Substitutions in a minibinder against Actin-related protein 2/3 complex subunit 5

The target is Actin-related protein 2/3 complex subunit 5 from Basidiomycota.

Target sequence: MSDYAFRKIDIDALDEDVLLPSDLYDPDPRGPDGVLEDAKRRSADVRGLVSRGDVAGALSTILTDPPYGDGVDEAKSLTTSSLLLILNSTRSADIPTMIKNLDQVQQDRLMAYLYKGMAVLAQGGEVSGSVLLTWHEKLTEVAGVGCIVRVMTDRKTL

Starting minibinder: MSEEELKKLFEKIKKNPRAFTIFDMLAAFYASGLLSAEELIEVIKGKSPKLGDFAEAIAELPKEFLDAIEEIFKSFKEQ

All structures and binding effects described here come from computation, not measurement.

1. I22L/M25K, in binder helix 2, ranks about level with the starting design, which remains the reference, the best design so far. Binder I22 rests on target L133, and binder M25 lies among target M118, L132, L133 and H136. Neither replacement keeps a steady contact, and the binder docks differently, so the tie does not show that this largely hydrophobic patch accepts lysine.

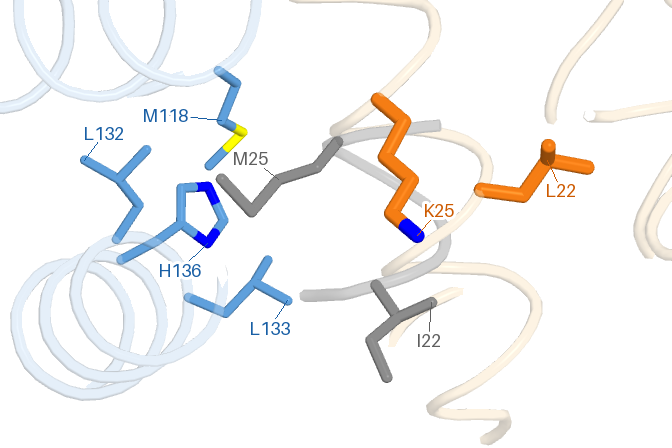
I22L/M25K near target M118, L132, L133 and H136, with old side chains gray, new ones orange and target residues blue. Here and below, any dashes link polar atoms that lie close in one sampled model; the text follows the consensus of the predictions, so the two can differ.

2. D24S, also in helix 2, is predicted to bind far worse. The aspartate hydrogen-bonds to target Y115 and H136 and lies against I148. The mutant has no reliable docked structure, perhaps because serine is too short to bridge those polar groups and nothing compensates.

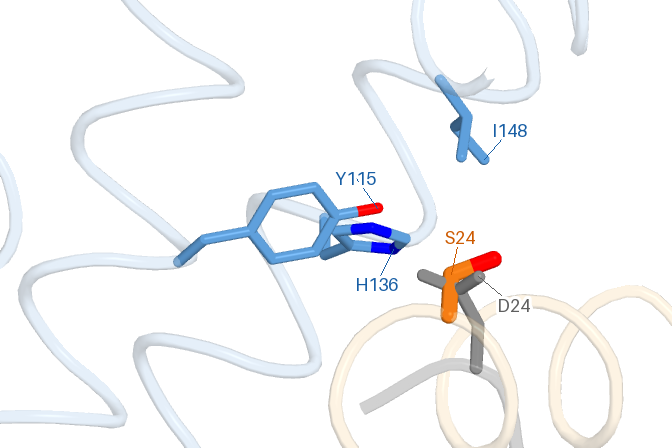
D24S beside target Y115, H136 and I148.

3. For D24H/M25F, the predicted effect is strongly negative. Binder F25 still reaches target M118, L133 and H136, trading L132 for L114 and Y115. Binder H24, however, only grazes Y115 and makes neither of the aspartate's hydrogen bonds. Either substitution could be responsible.

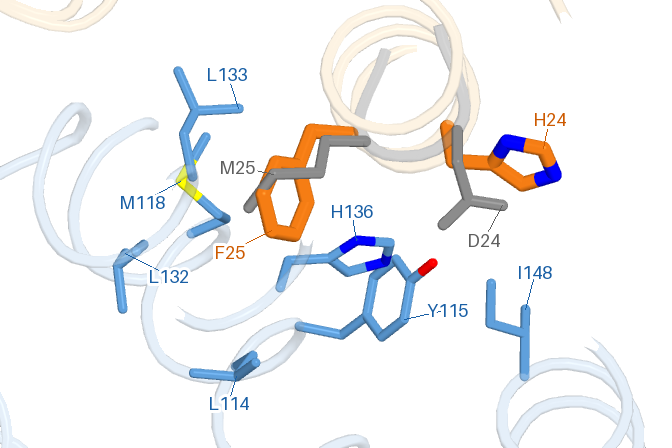
D24H/M25F among target L114, Y115, M118, L132, L133, H136 and I148.

4. R18H/M25Y ranks far worse. In the reference, R18 of binder helix 2 forms a salt bridge with target E137, which the shorter, mostly neutral histidine is poorly suited to replace. Tyrosine also puts a rigid ring where flexible methionine fits. No dependable binding geometry emerges, so both explanations are inferences.

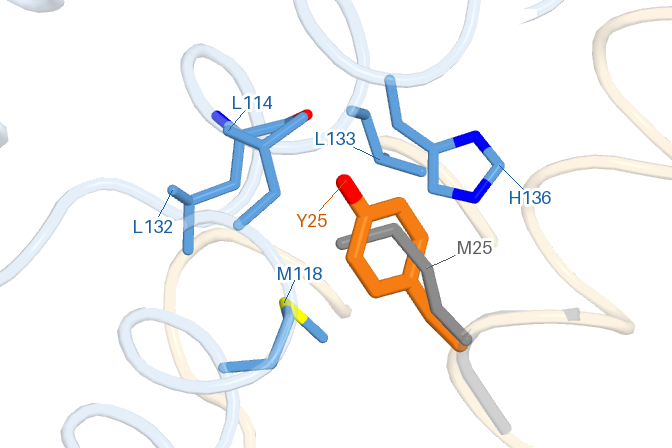
M25Y, overlaid on the reference pose, with target L114, M118, L132, L133 and H136.

5. P17A/A28L, in helix 2, is computed to be highly unfavorable. Binder A17 touches target E137 as proline does, while binder L28 keeps alanine's contact with target Y115 and adds M152. The contacts do not explain the decline; crowding by leucine and loss of proline's rigidity are both possible.

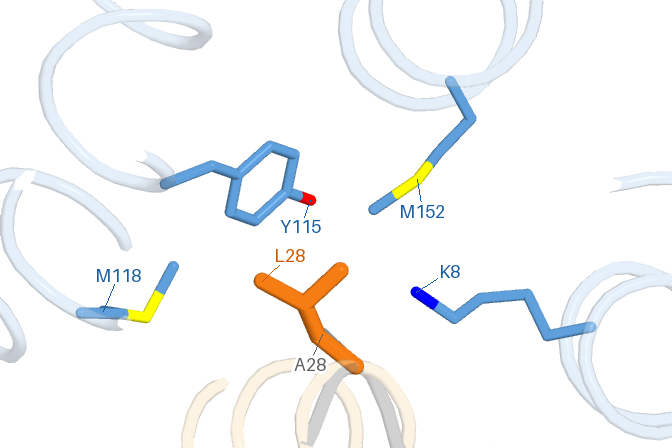
A28L with target K8, Y115, M118 and M152, the old binder overlaid on the new pose.

6. R18Q/F29M is predicted to bind worse. Neutral glutamine gives up the salt bridge and only brushes target E137. Further along helix 2, methionine retains phenylalanine's contact with target M118 but loses A122. The binder shifts, bringing its D24 against target Y115, a gain that apparently does not offset the losses.

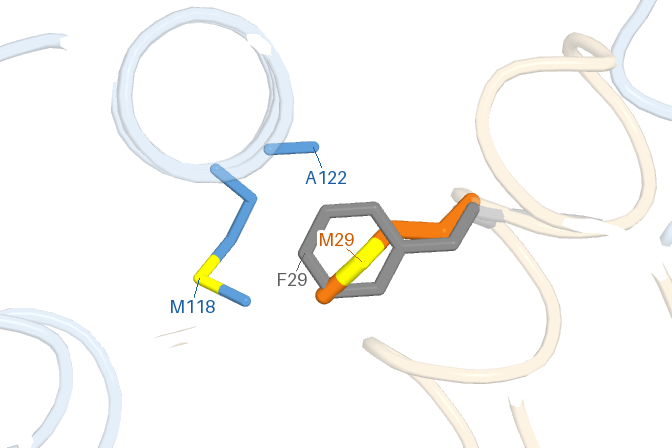
F29M with target M118 and A122, the old binder overlaid on the new pose.

7. T21Y ranks far below the reference. The threonine, in binder helix 2, nestles against target L133, H136 and E137. Tyrosine keeps only L133, and the binder adopts another orientation, suggesting that the site has no room for a large ring.

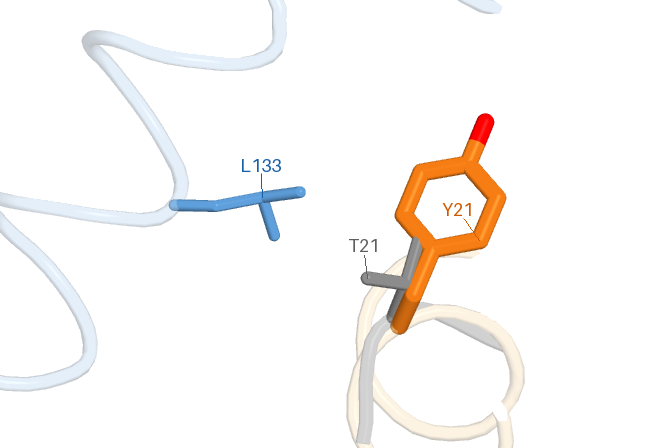
T21Y with target L133, the old binder overlaid on the new pose.

8. The predicted effect of T21V is negative. Valine touches the same target residues as threonine, so the contacts alone give no reason. The side chains are similar in shape, but valine has a methyl in place of the hydroxyl, which probably suits the polar target H136 and E137 less well.

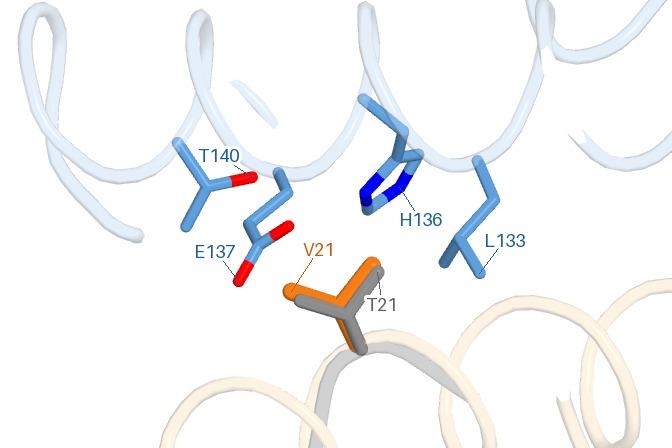
T21V with target L133, H136, E137 and T140, the old binder overlaid on the new pose.

9. A27L/L34N ranks better and becomes the reference. Binder position 27, in helix 2, has no persistent target contact with either side chain. In the following loop, L34 lies on target A119 and A122, whereas asparagine keeps A122 and hydrogen-bonds to Q123. Meanwhile, F54 in binder helix 4 loses contact with target M118. The new hydrogen bond may help, but an indirect effect of L27 is also possible.

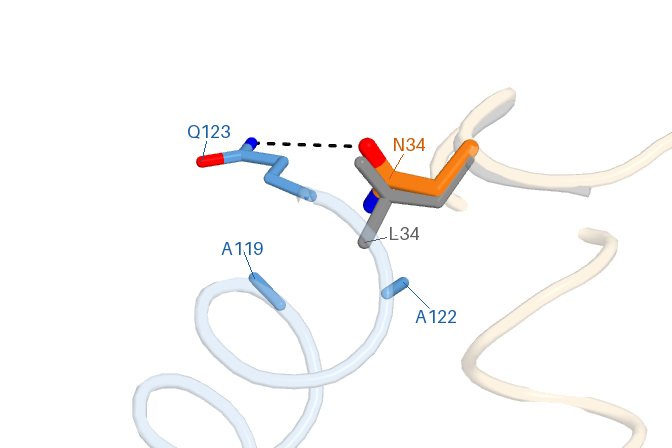
L34N with target A119, A122 and Q123, the old binder overlaid on the new pose.

10. D24A/A57D is computed to be roughly neutral and is not kept. Binder A24 forfeits the hydrogen bonds to target Y115 and H136. In helix 4, where A57 only skims target L133, aspartate settles against it and hydrogen-bonds to target S130. The binder shifts, and these gains may compensate for the loss, which would explain the contrast with D24S.

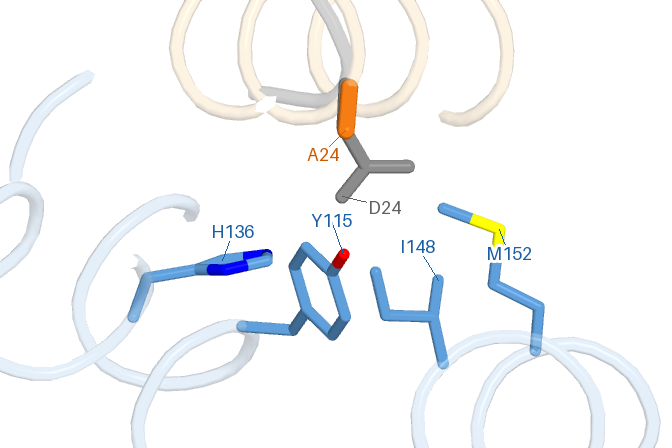
D24A near target Y115, H136, I148 and M152.

11. F20H/A57D is predicted to bind far worse, and no credible docked arrangement results. F20, in binder helix 2, normally covers the hydrophobic target residues V145 and I148. Because A57D is tolerated in the preceding mutant, albeit with a different partner, the more polar histidine is the likelier cause.

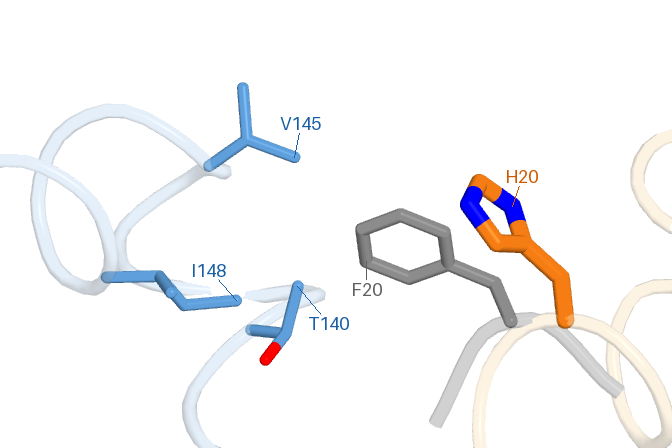
F20H near target T140, V145 and I148.

12. R18M/L51I has a large negative predicted effect. Binder R18 now lies along target L133 as well as pairing with E137, and methionine cannot supply its charge. Binder L51, in a loop, contacts target L121 and A122, where isoleucine's different branching might fit poorly. The mutant's placement is too uncertain to assign the cause.

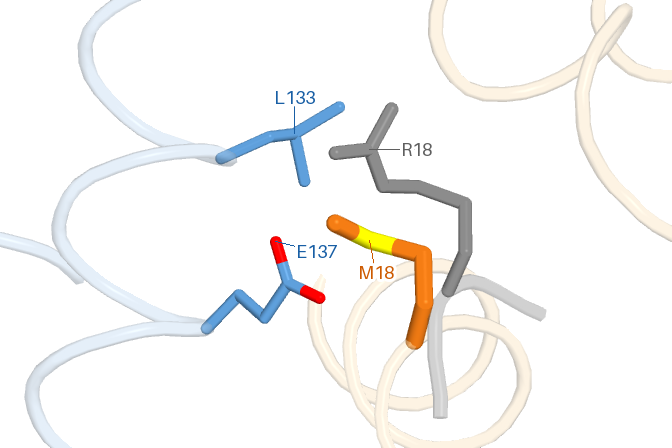
R18M near target L133 and E137.

13. K12E leaves the ranking essentially unchanged and is not carried forward. Neither side chain at this position in binder helix 1 makes lasting contact with the target, which probably explains why the charge reversal matters so little.

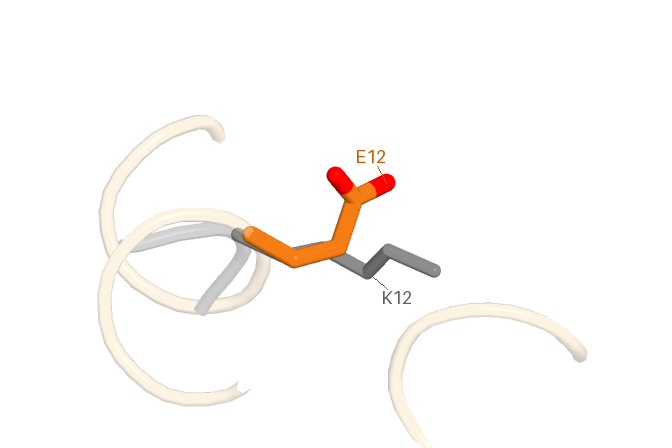
K12E, with no target residue close enough to draw.

14. F20H alone is computed to be strongly unfavorable, so it does not need A57D to do harm. Histidine fails to hold target V145 and I148, and the binder shifts. Although binder N34 gains target A119, binder D24 loses its hydrogen bonds to target Y115 and H136. The phenyl ring therefore appears to anchor helix 2 and position the aspartate.

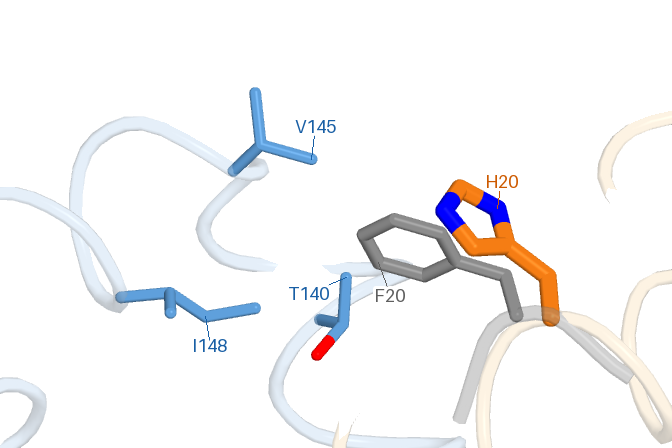
F20H beside target T140, V145 and I148.

15. R18Y/A31H ranks far worse. Binder Y18 keeps neither the salt bridge to target E137 nor the contact with L133. In helix 2, A31 has no stable target contact, while histidine there meets target A112, Y115 and M152 in a different binding mode. Every mutant lacking R18 ranks lower, although each carries a second substitution.

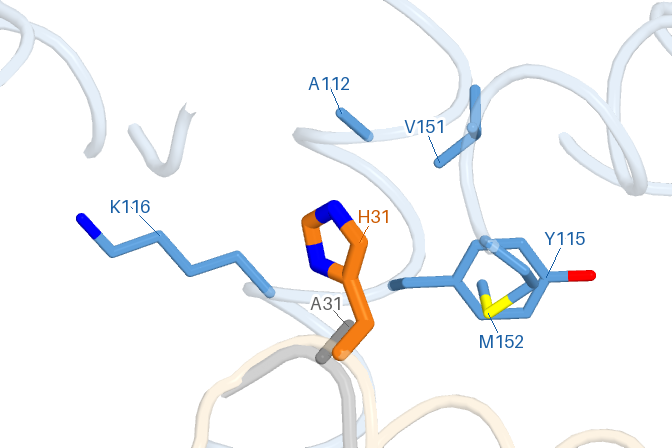
A31H with target A112, Y115, K116, V151 and M152, the old binder overlaid on the new pose.

16. N34D is predicted to bind about as well as the reference, which is retained. Aspartate stays against target A122 but loses the hydrogen bond to Q123. That bond thus seems dispensable, and is a doubtful explanation for the gain from A27L/L34N.

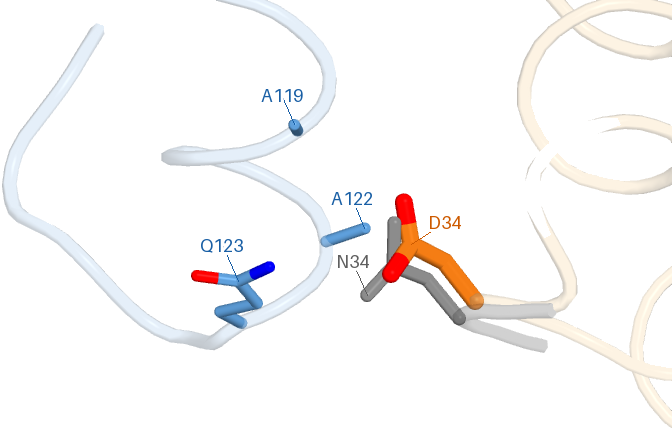
N34D near target A119, A122 and Q123.

17. T21S is predicted to bind better and becomes the reference. Serine gives up target L133 but remains against H136 and E137, and now hydrogen-bonds to H136. Binder F29 also gains target L121. Removing the methyl may let the hydroxyl align better. The order of serine, threonine, valine and tyrosine, from best to worst, suggests a tight site that rewards a small polar group.

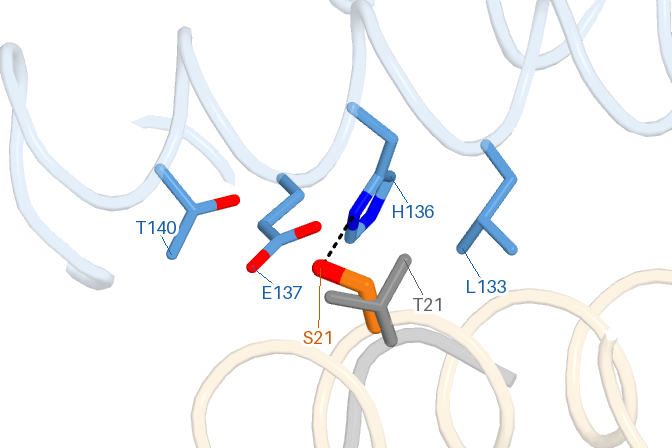
T21S with target L133, H136, E137 and T140.

The best design overall carries T21S/A27L/L34N. It ranks far better than the start, and its interface is modelled with confidence.

Final sequence: MSEEELKKLFEKIKKNPRAFSIFDMLLAFYASGNLSAEELIEVIKGKSPKLGDFAEAIAELPKEFLDAIEEIFKSFKEQ

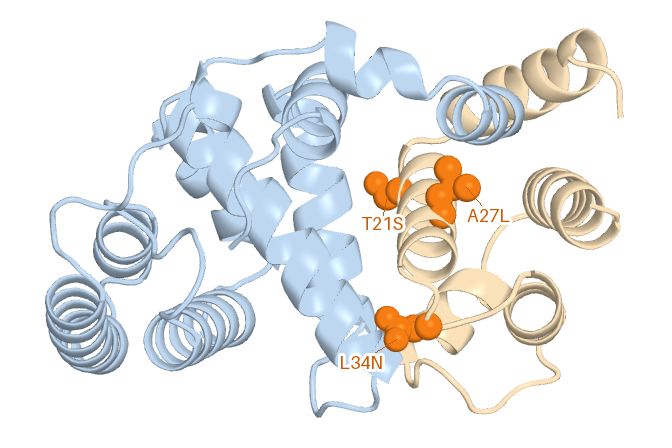
The final complex, with the target pale blue, the binder pale orange and side chains that differ from the start as orange spheres.

The predictions favor a binder whose helix 2 combines hydrophobic anchors with well-placed polar groups. The clearest preferences are phenylalanine at binder position 20, against target T140, V145 and I148, and serine at 21, hydrogen-bonded to target H136. Aspartate at 24 bridges target Y115 and H136; its loss is tolerated only alongside A57D. Arginine at 18, paired with target E137, also appears valuable, though it is never replaced alone.

Less directly supported are binder I22, M25 and F29, which together cover the hydrophobic surface of target M118, L121, A122, L132 and L133, and the small A28 against target Y115. Beyond helix 2, binder L51 meets target L121, and binder position 34 accepts asparagine or aspartate beside target A122. Binder D53 hydrogen-bonds to target S128 and S130 and the G129 backbone, F54 lies on target G129 and L133, and F76 touches target S2, but these binder residues remain untested.

The predictions argue against histidine at binder position 20, bulky or nonpolar side chains at 21, and removing D24 without compensation. More tentatively, they disfavor losing the positive charge at 18, aromatic rings at 25, and larger side chains at 28 or 31.